# Nanobody substitutions at a helical site on a TipAS domain

## The site and the starting interface

A helical surface that mixes alanines and larger aliphatic residues with polar and charged groups poses a twofold problem: a binder must cover the nonpolar area without stranding the groups that need water or a hydrogen-bond partner. The target here, a TipAS antibiotic-recognition domain-containing protein from Bacteroidota, presented such a surface to a 120-residue nanobody. All structures and binding outcomes were computed, so they are plausible estimates rather than measurements.

Target sequence: MNPDINTVKARFRDEASEIHLRAMKTFEYNTKKLDRQKDENVFQQLTARYADELKRELSQMAENLLAQYGGGTNKHLLYQDFAHQIAYYVSEWLLKVRSM

Starting nanobody: QVQLVESGGGLVQPGGSLRLSCAASGFSLSSSFSSWVRQAPGEGFEWVSSIFKDGNPADGDSAKGRFTTSRDDAKNTLYLQMSNLQPEDTGVYYCATFFRPSEYNYRFSWGQGTQVTVSS

Numbering is sequential along each chain and follows no antibody scheme. All substitutions were in the binder, and each candidate was compared with the template, the best design up to that point.

Initially, binder F33, W47 and F52 covered the target helix around A87, while binder S35, W47 and S50 hydrogen-bonded to target S91. Framework residues V37, F45 and W110 met target L95, and CDR3 lay across target A48 and D52.

## CDR1 and CDR2 along the helix bearing target A87

The first candidate was F33Y+N56F. Binder F33 had rested on target A87 and V90, and N56 had grazed target A83. Predicted affinity fell sharply relative to the template. The complex could not be modelled reliably. A new hydroxyl may have been unwelcome beside nonpolar residues, although the two changes were not separated.

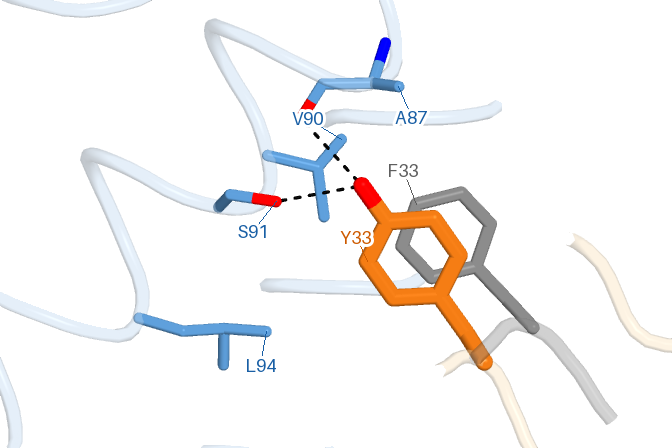
F33Y is shown with target A87, V90, S91 and L94, with the old side chain gray, the new one orange and target residues blue. Throughout, dashed lines are the polar contacts of just the one model drawn; a bond that most other predictions lack is treated as absent in the text.

In F52I+T97R, binder F52 had covered target A83, I86 and A87, whereas T97 had no persistent partner. Bearing these substitutions, the binder was predicted to bind much less strongly. Its position became uncertain, perhaps because isoleucine could not replace a flat ring or because arginine crowded the base of CDR3.

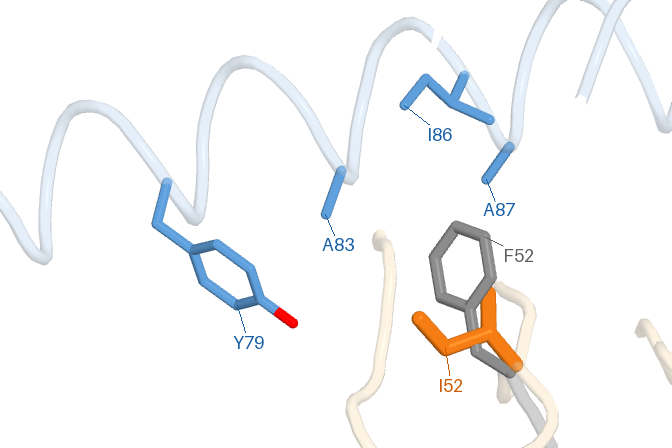
F52I is overlaid on the template's pose near target A83, I86 and A87.

F52H+Y106K changed the same ring along with binder Y106, which had lain against target A48, R49 and D52 and made a backbone hydrogen bond with target Q45. This variant's computed binding greatly underperformed the template's. No dependable arrangement emerged. Histidine is polar for an aliphatic patch, and lysine may have been repelled by target R49.

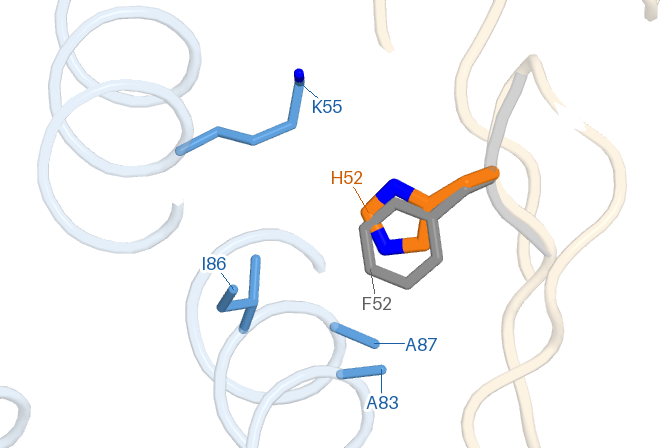
F52H is superimposed on the template's pose beside target K55, A83, I86 and A87.

F33Q+D59L replaced the binder ring over target A87 and V90, and an aspartate linked to target H84 by a backbone hydrogen bond. The predicted effect was to weaken binding severely. The interface was unresolved. Because a backbone bond can survive a side-chain change, lost nonpolar cover at position 33 was a plausible cause, though unproven.

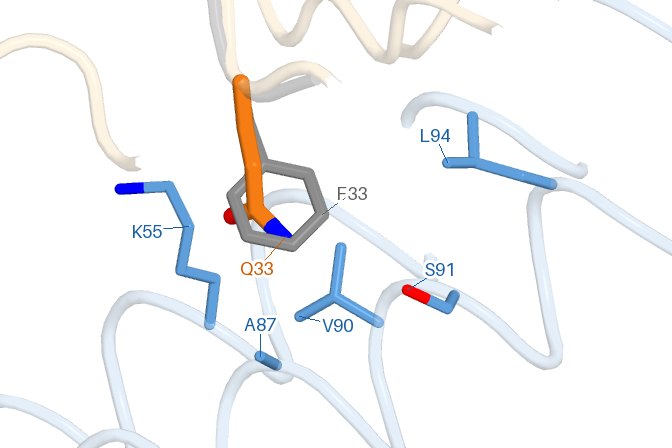
F33Q is placed on the template's pose near target A87, V90, S91 and L94.

F52Y+D59M again altered the binder residues facing target A83, I86 and A87 and, at position 59, target H84. The pair tended to worsen modelled binding. No trustworthy contacts were obtained. Either the tyrosine hydroxyl suited the nonpolar patch poorly, or D59 may have helped to shape its loop.

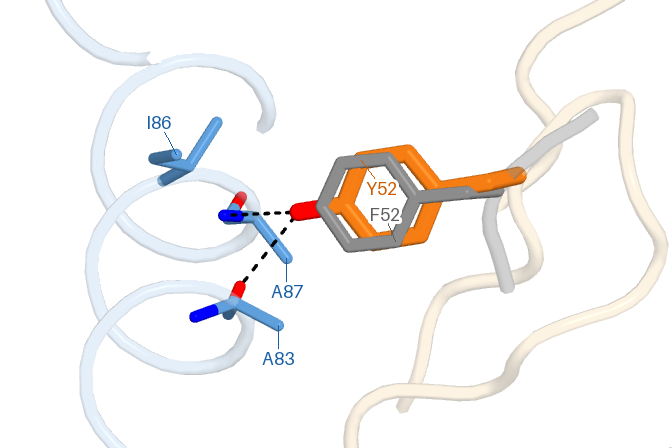
F52Y appears with target A83, I86 and A87.

For N56F+A96L, binder N56 had only brushed target A83, and A96 had lacked a regular partner. The predicted verdict was favorable. F56 lay against target Y79 and A83, L96 just reached target L94 and L95, and the unchanged binder F98 gained contact with L94. Added nonpolar contact probably helped, and this candidate became the template. The presence of N56F here also pointed to F33Y as the earlier liability.

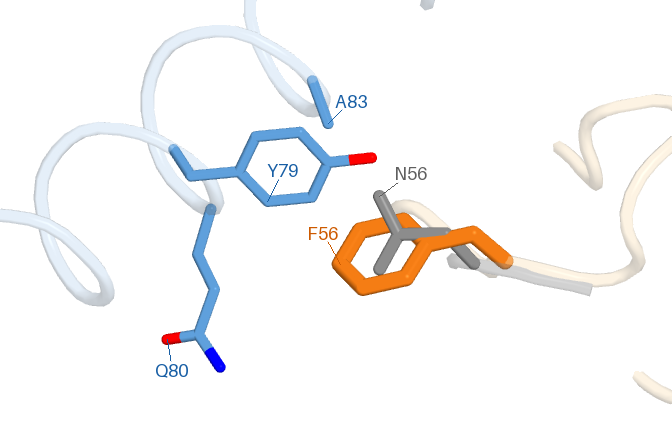
N56F is drawn beside target Y79, Q80 and A83.

## CDR3 and the surface around target A48

S50A+Y106R+R107N+F108Y combined four changes. Binder S50 had hydrogen-bonded to target S91, and Y106 had spanned target Q45, A48, R49 and D52. Binder R107 had skimmed target Q45 and A48, while F108 had met target T47, A48 and L94. Computed affinity dropped steeply, and the binder had no well-defined placement. Removal of the serine hydroxyl and a new positive charge near target R49 were both possible causes.

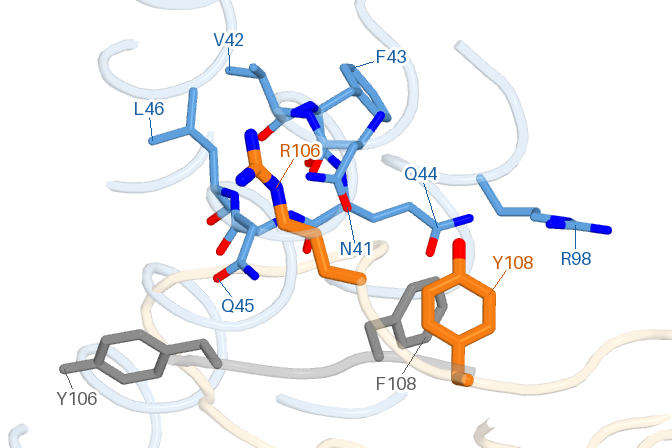
F108Y and Y106R are overlaid on the template's pose, with target residues N41 through L46 and R98.

In A58L+Y106V, binder A58 had lightly touched target A83, H84 and A87, and Y106 had covered target A48, R49 and D52. With these substitutions, the binder was expected to bind far less strongly. The model settled on no clear complex. Leucine may have lacked room, and valine offered nothing polar to target D52.

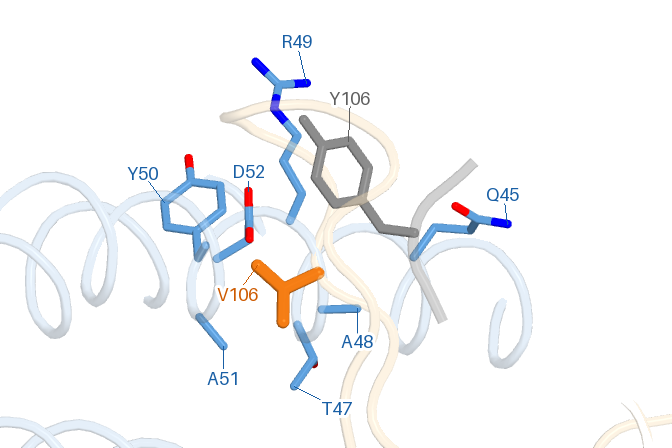
Y106V is superimposed on the template's pose near target Q45, A48, R49 and D52.

F98H+Y106L+R107T+F108Y remodelled much of CDR3. Binder F98 had contacted target A51, D52, K55, V90 and L94, and the other three residues had clustered around target A48. The variant's predicted binding fell far short of the template's. Its contacts could not be assigned. Polar groups at positions 98 and 108 may have been costly near target L94, but no single cause could be identified.

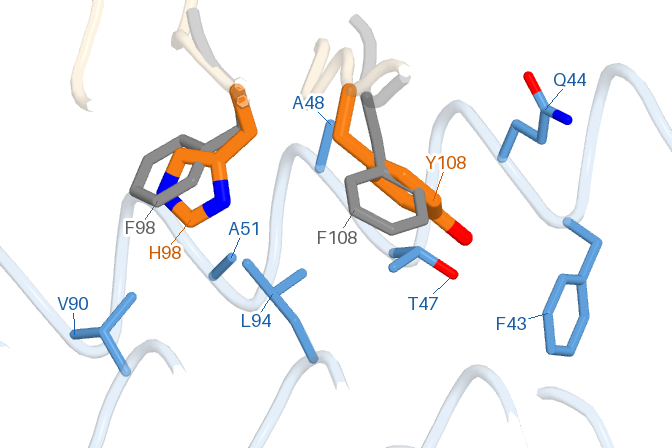
F98H and F108Y are placed on the template's pose near target T47, A48, A51, V90 and L94.

F33W+R107N enlarged the binder ring lying on target K55, A87 and V90 and shortened a residue in marginal contact with target Q45 and A48. Its computed effect was to weaken binding. W33 kept the old partners and added target S91 and L94, while N107 only grazed A48. The wider coverage brought no net gain, and the contacts did not explain why.

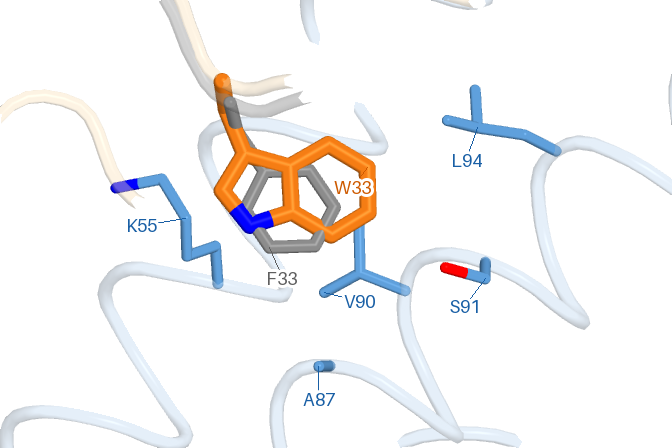
F33W is shown among target K55, A87, V90, S91 and L94.

F98L+Y106S removed two binder rings. F98 had reached from target A51, D52 and K55 to V90 and L94, and Y106 had engaged target Q45, A48, R49 and D52. The pair improved modelled binding greatly. L98 sat against target A48, A51 and D52, while S106 touched A48 and hydrogen-bonded to D52. Smaller side chains may have let the loop seat better, with a hydroxyl serving the carboxylate. Both were carried into the new template, their separate contributions unknown.

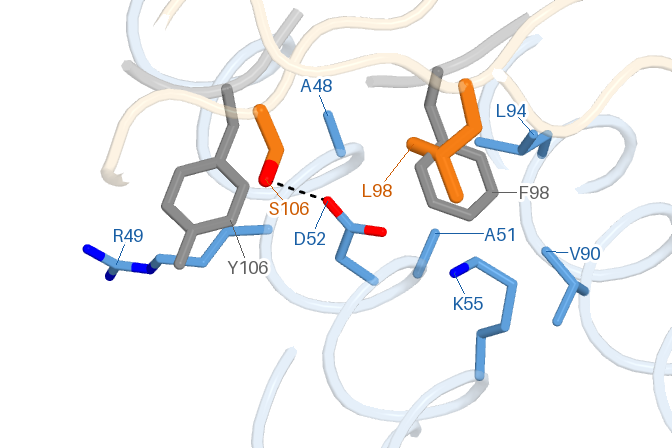
F98L and Y106S are drawn with target A48, R49, A51, D52, K55, V90 and L94.

## Loop contacts around target D52, Y79 and S91

In F56S+L98V, binder F56 had leaned on target Y79 and A83, and L98 on target A48, A51 and D52. The predicted verdict was strongly unfavorable. S56 kept no lasting contact, V98 met only target L94, and binder F33 lost target K55. Both replacements were probably too short to reach the former partners.

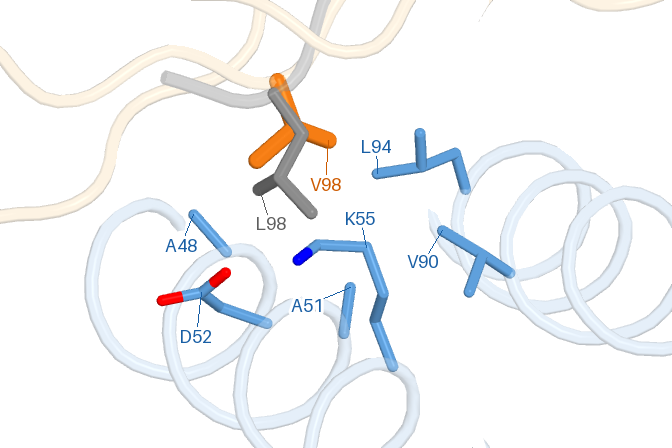
L98V appears with target A48, A51, D52, K55, V90 and L94.

F33Y+R107D changed the binder ring against target K55, A87 and V90 and reversed the charge of a residue at the fringe of target A48. Expected affinity fell substantially, and no credible binding mode was found. This repeated the earlier result with F33Y, although repulsion between the new aspartate and target D52 could also have contributed.

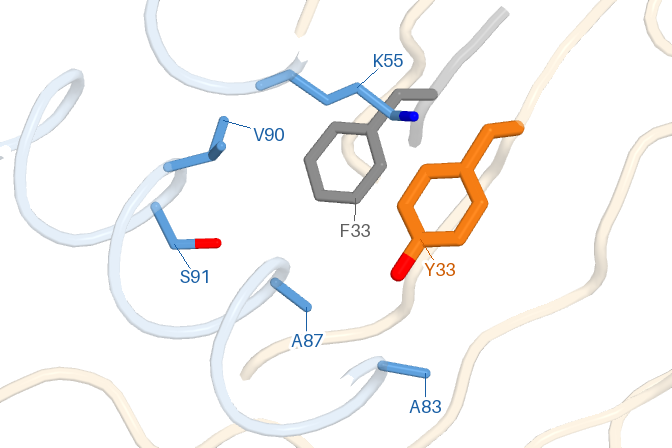
F33Y is shown beside target K55, A83, A87, V90 and S91.

R100Y+S106L replaced binder R100, which had formed a salt bridge with target D52, and S106, which had touched target A48 and hydrogen-bonded to D52. So substituted, the binder was predicted to bind much more weakly. Y100 hydrogen-bonded to D52, and L106 lay against target A48, R49 and D52. Bulky, largely nonpolar groups may have shielded the carboxylate from water without compensating it adequately.

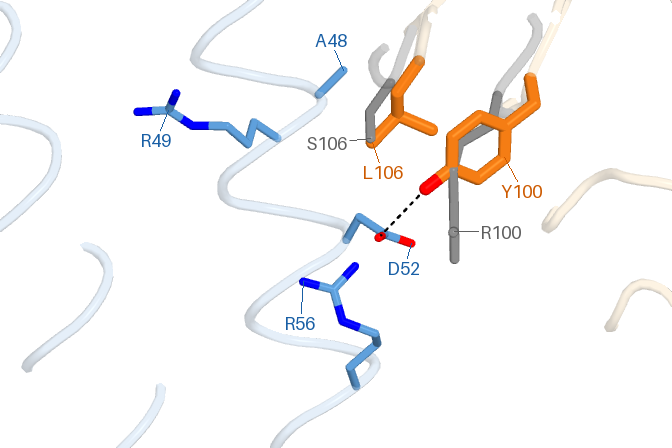
S106L and R100Y are drawn near target A48, R49, D52 and R56.

S50Y+S106N altered the binder serines hydrogen-bonded to target S91 and D52, respectively. In the calculation, this variant's binding badly trailed the template's. Its geometry remained undetermined. A tyrosine probably could not fit where a serine had approached the helix closely.

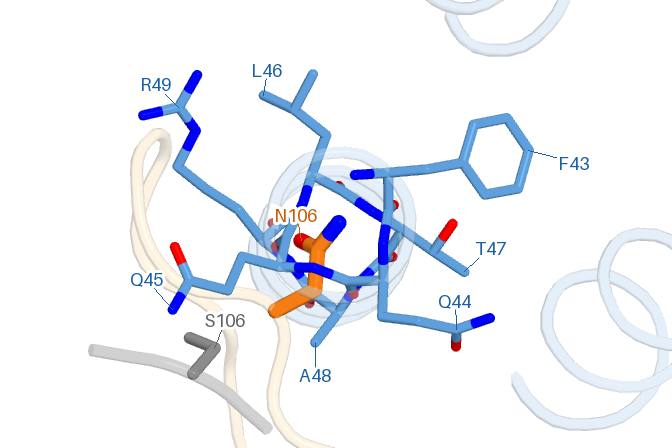
S106N is overlaid on the template's pose beside target residues F43 through R49.

S50D+S106N changed those same partners of target S91 and D52, this time with aspartate at position 50. The predicted effect was a large weakening of binding, again without a reliable complex. Burying a charge beside target S91 would be costly, but the shared S106N could equally have explained both results.

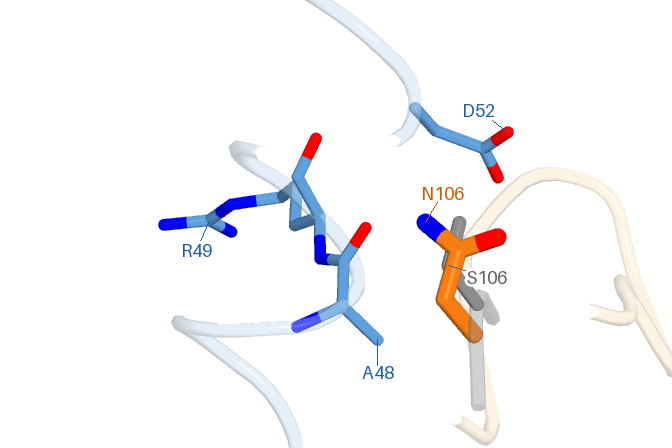
S106N is superimposed on the template's pose near target A48, R49 and D52.

## The interface margins and the surface near target L94

In K53S+F56N+R100S+F108V, binder K53 had no regular partner, and F56 had covered target Y79 and A83. Binder R100 had paired with target D52, and F108 had contacted target Q44, T47, A48 and L94. The combination improved predicted binding and became the template. S53 stayed clear of the target, the restored N56 touched and hydrogen-bonded to target Y79, S100 hydrogen-bonded to D52, and V108 retained A48 and L94. Neither the salt bridge nor these two rings was therefore indispensable. Compact residues may have fitted better, though none could be credited individually.

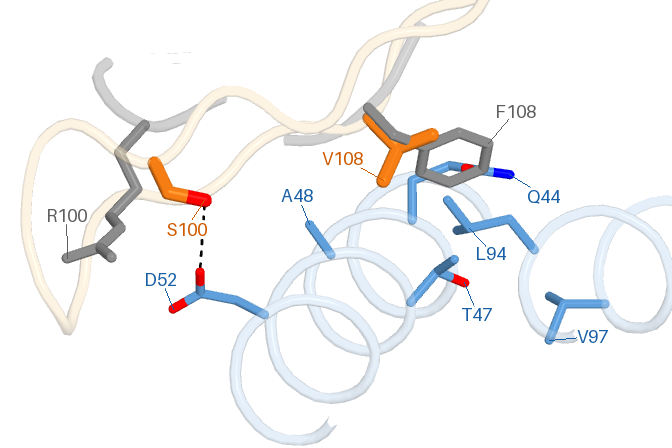
F108V and R100S appear with target Q44, T47, A48, D52, L94 and V97.

F52Y+V108R changed the binder ring over target A83, I86 and A87 and the valine against target A48 and L94. The computed verdict was heavily unfavorable, and the binder could not be positioned with confidence. Each substitution brought a polar group to a nonpolar patch, which probably carried a cost in lost hydration.

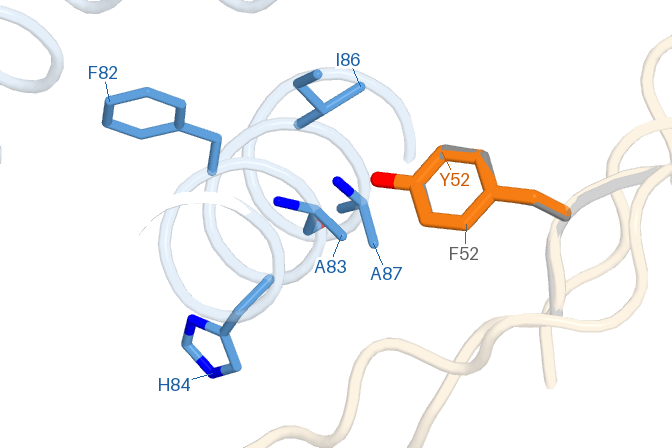
F52Y is placed on the template's pose near target F82, A83, H84, I86 and A87.

## What the predictions favor at this site

The best design differed from the start by K53S+A96L+F98L+R100S+Y106S+F108V. It had a confidently modelled interface and was predicted to bind far better than the starting nanobody.

Final nanobody: QVQLVESGGGLVQPGGSLRLSCAASGFSLSSSFSSWVRQAPGEGFEWVSSIFSDGNPADGDSAKGRFTTSRDDAKNTLYLQMSNLQPEDTGVYYCLTLFSPSEYNSRVSWGQGTQVTVSS

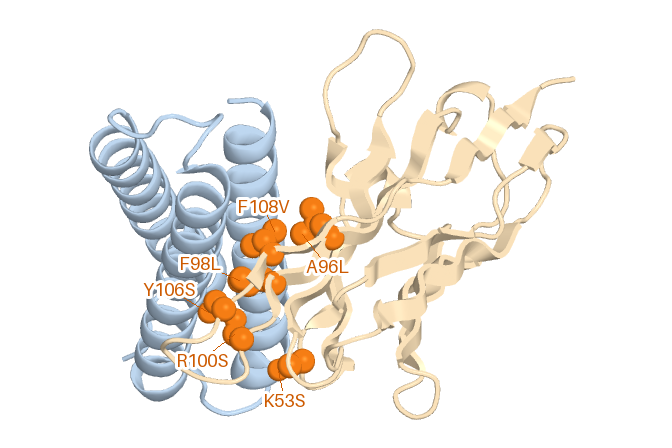
The final complex is shown with the target pale blue, the binder pale orange and side chains that differ from the start as orange spheres.

Along the helix bearing target A87, the predictions favored phenylalanine at binder positions 33 and 52, serine at 50 facing target S91, and the original D59 by target H84. Every candidate that altered these positions lost ground, always alongside other changes. Binder S35 and W47 at target S91, and V37, F45 and W110 at target L95, persisted but were never varied. At binder position 56, both phenylalanine and asparagine reached target Y79, whereas serine did not.

In CDR3, the predictions favored moderate aliphatic side chains: leucine at 96, leucine at 98 against target A48 and A51, and valine at 108 against target A48 and L94. Near target D52 they favored serines at binder positions 100 and 106, with S100 supplying the hydrogen bond in the final model and S106 resting on target A48. The changes to avoid, as far as combined substitutions could show, were polar or charged groups on the nonpolar patches, replacement of binder S50, shortening of L98, and new bulk beside target D52.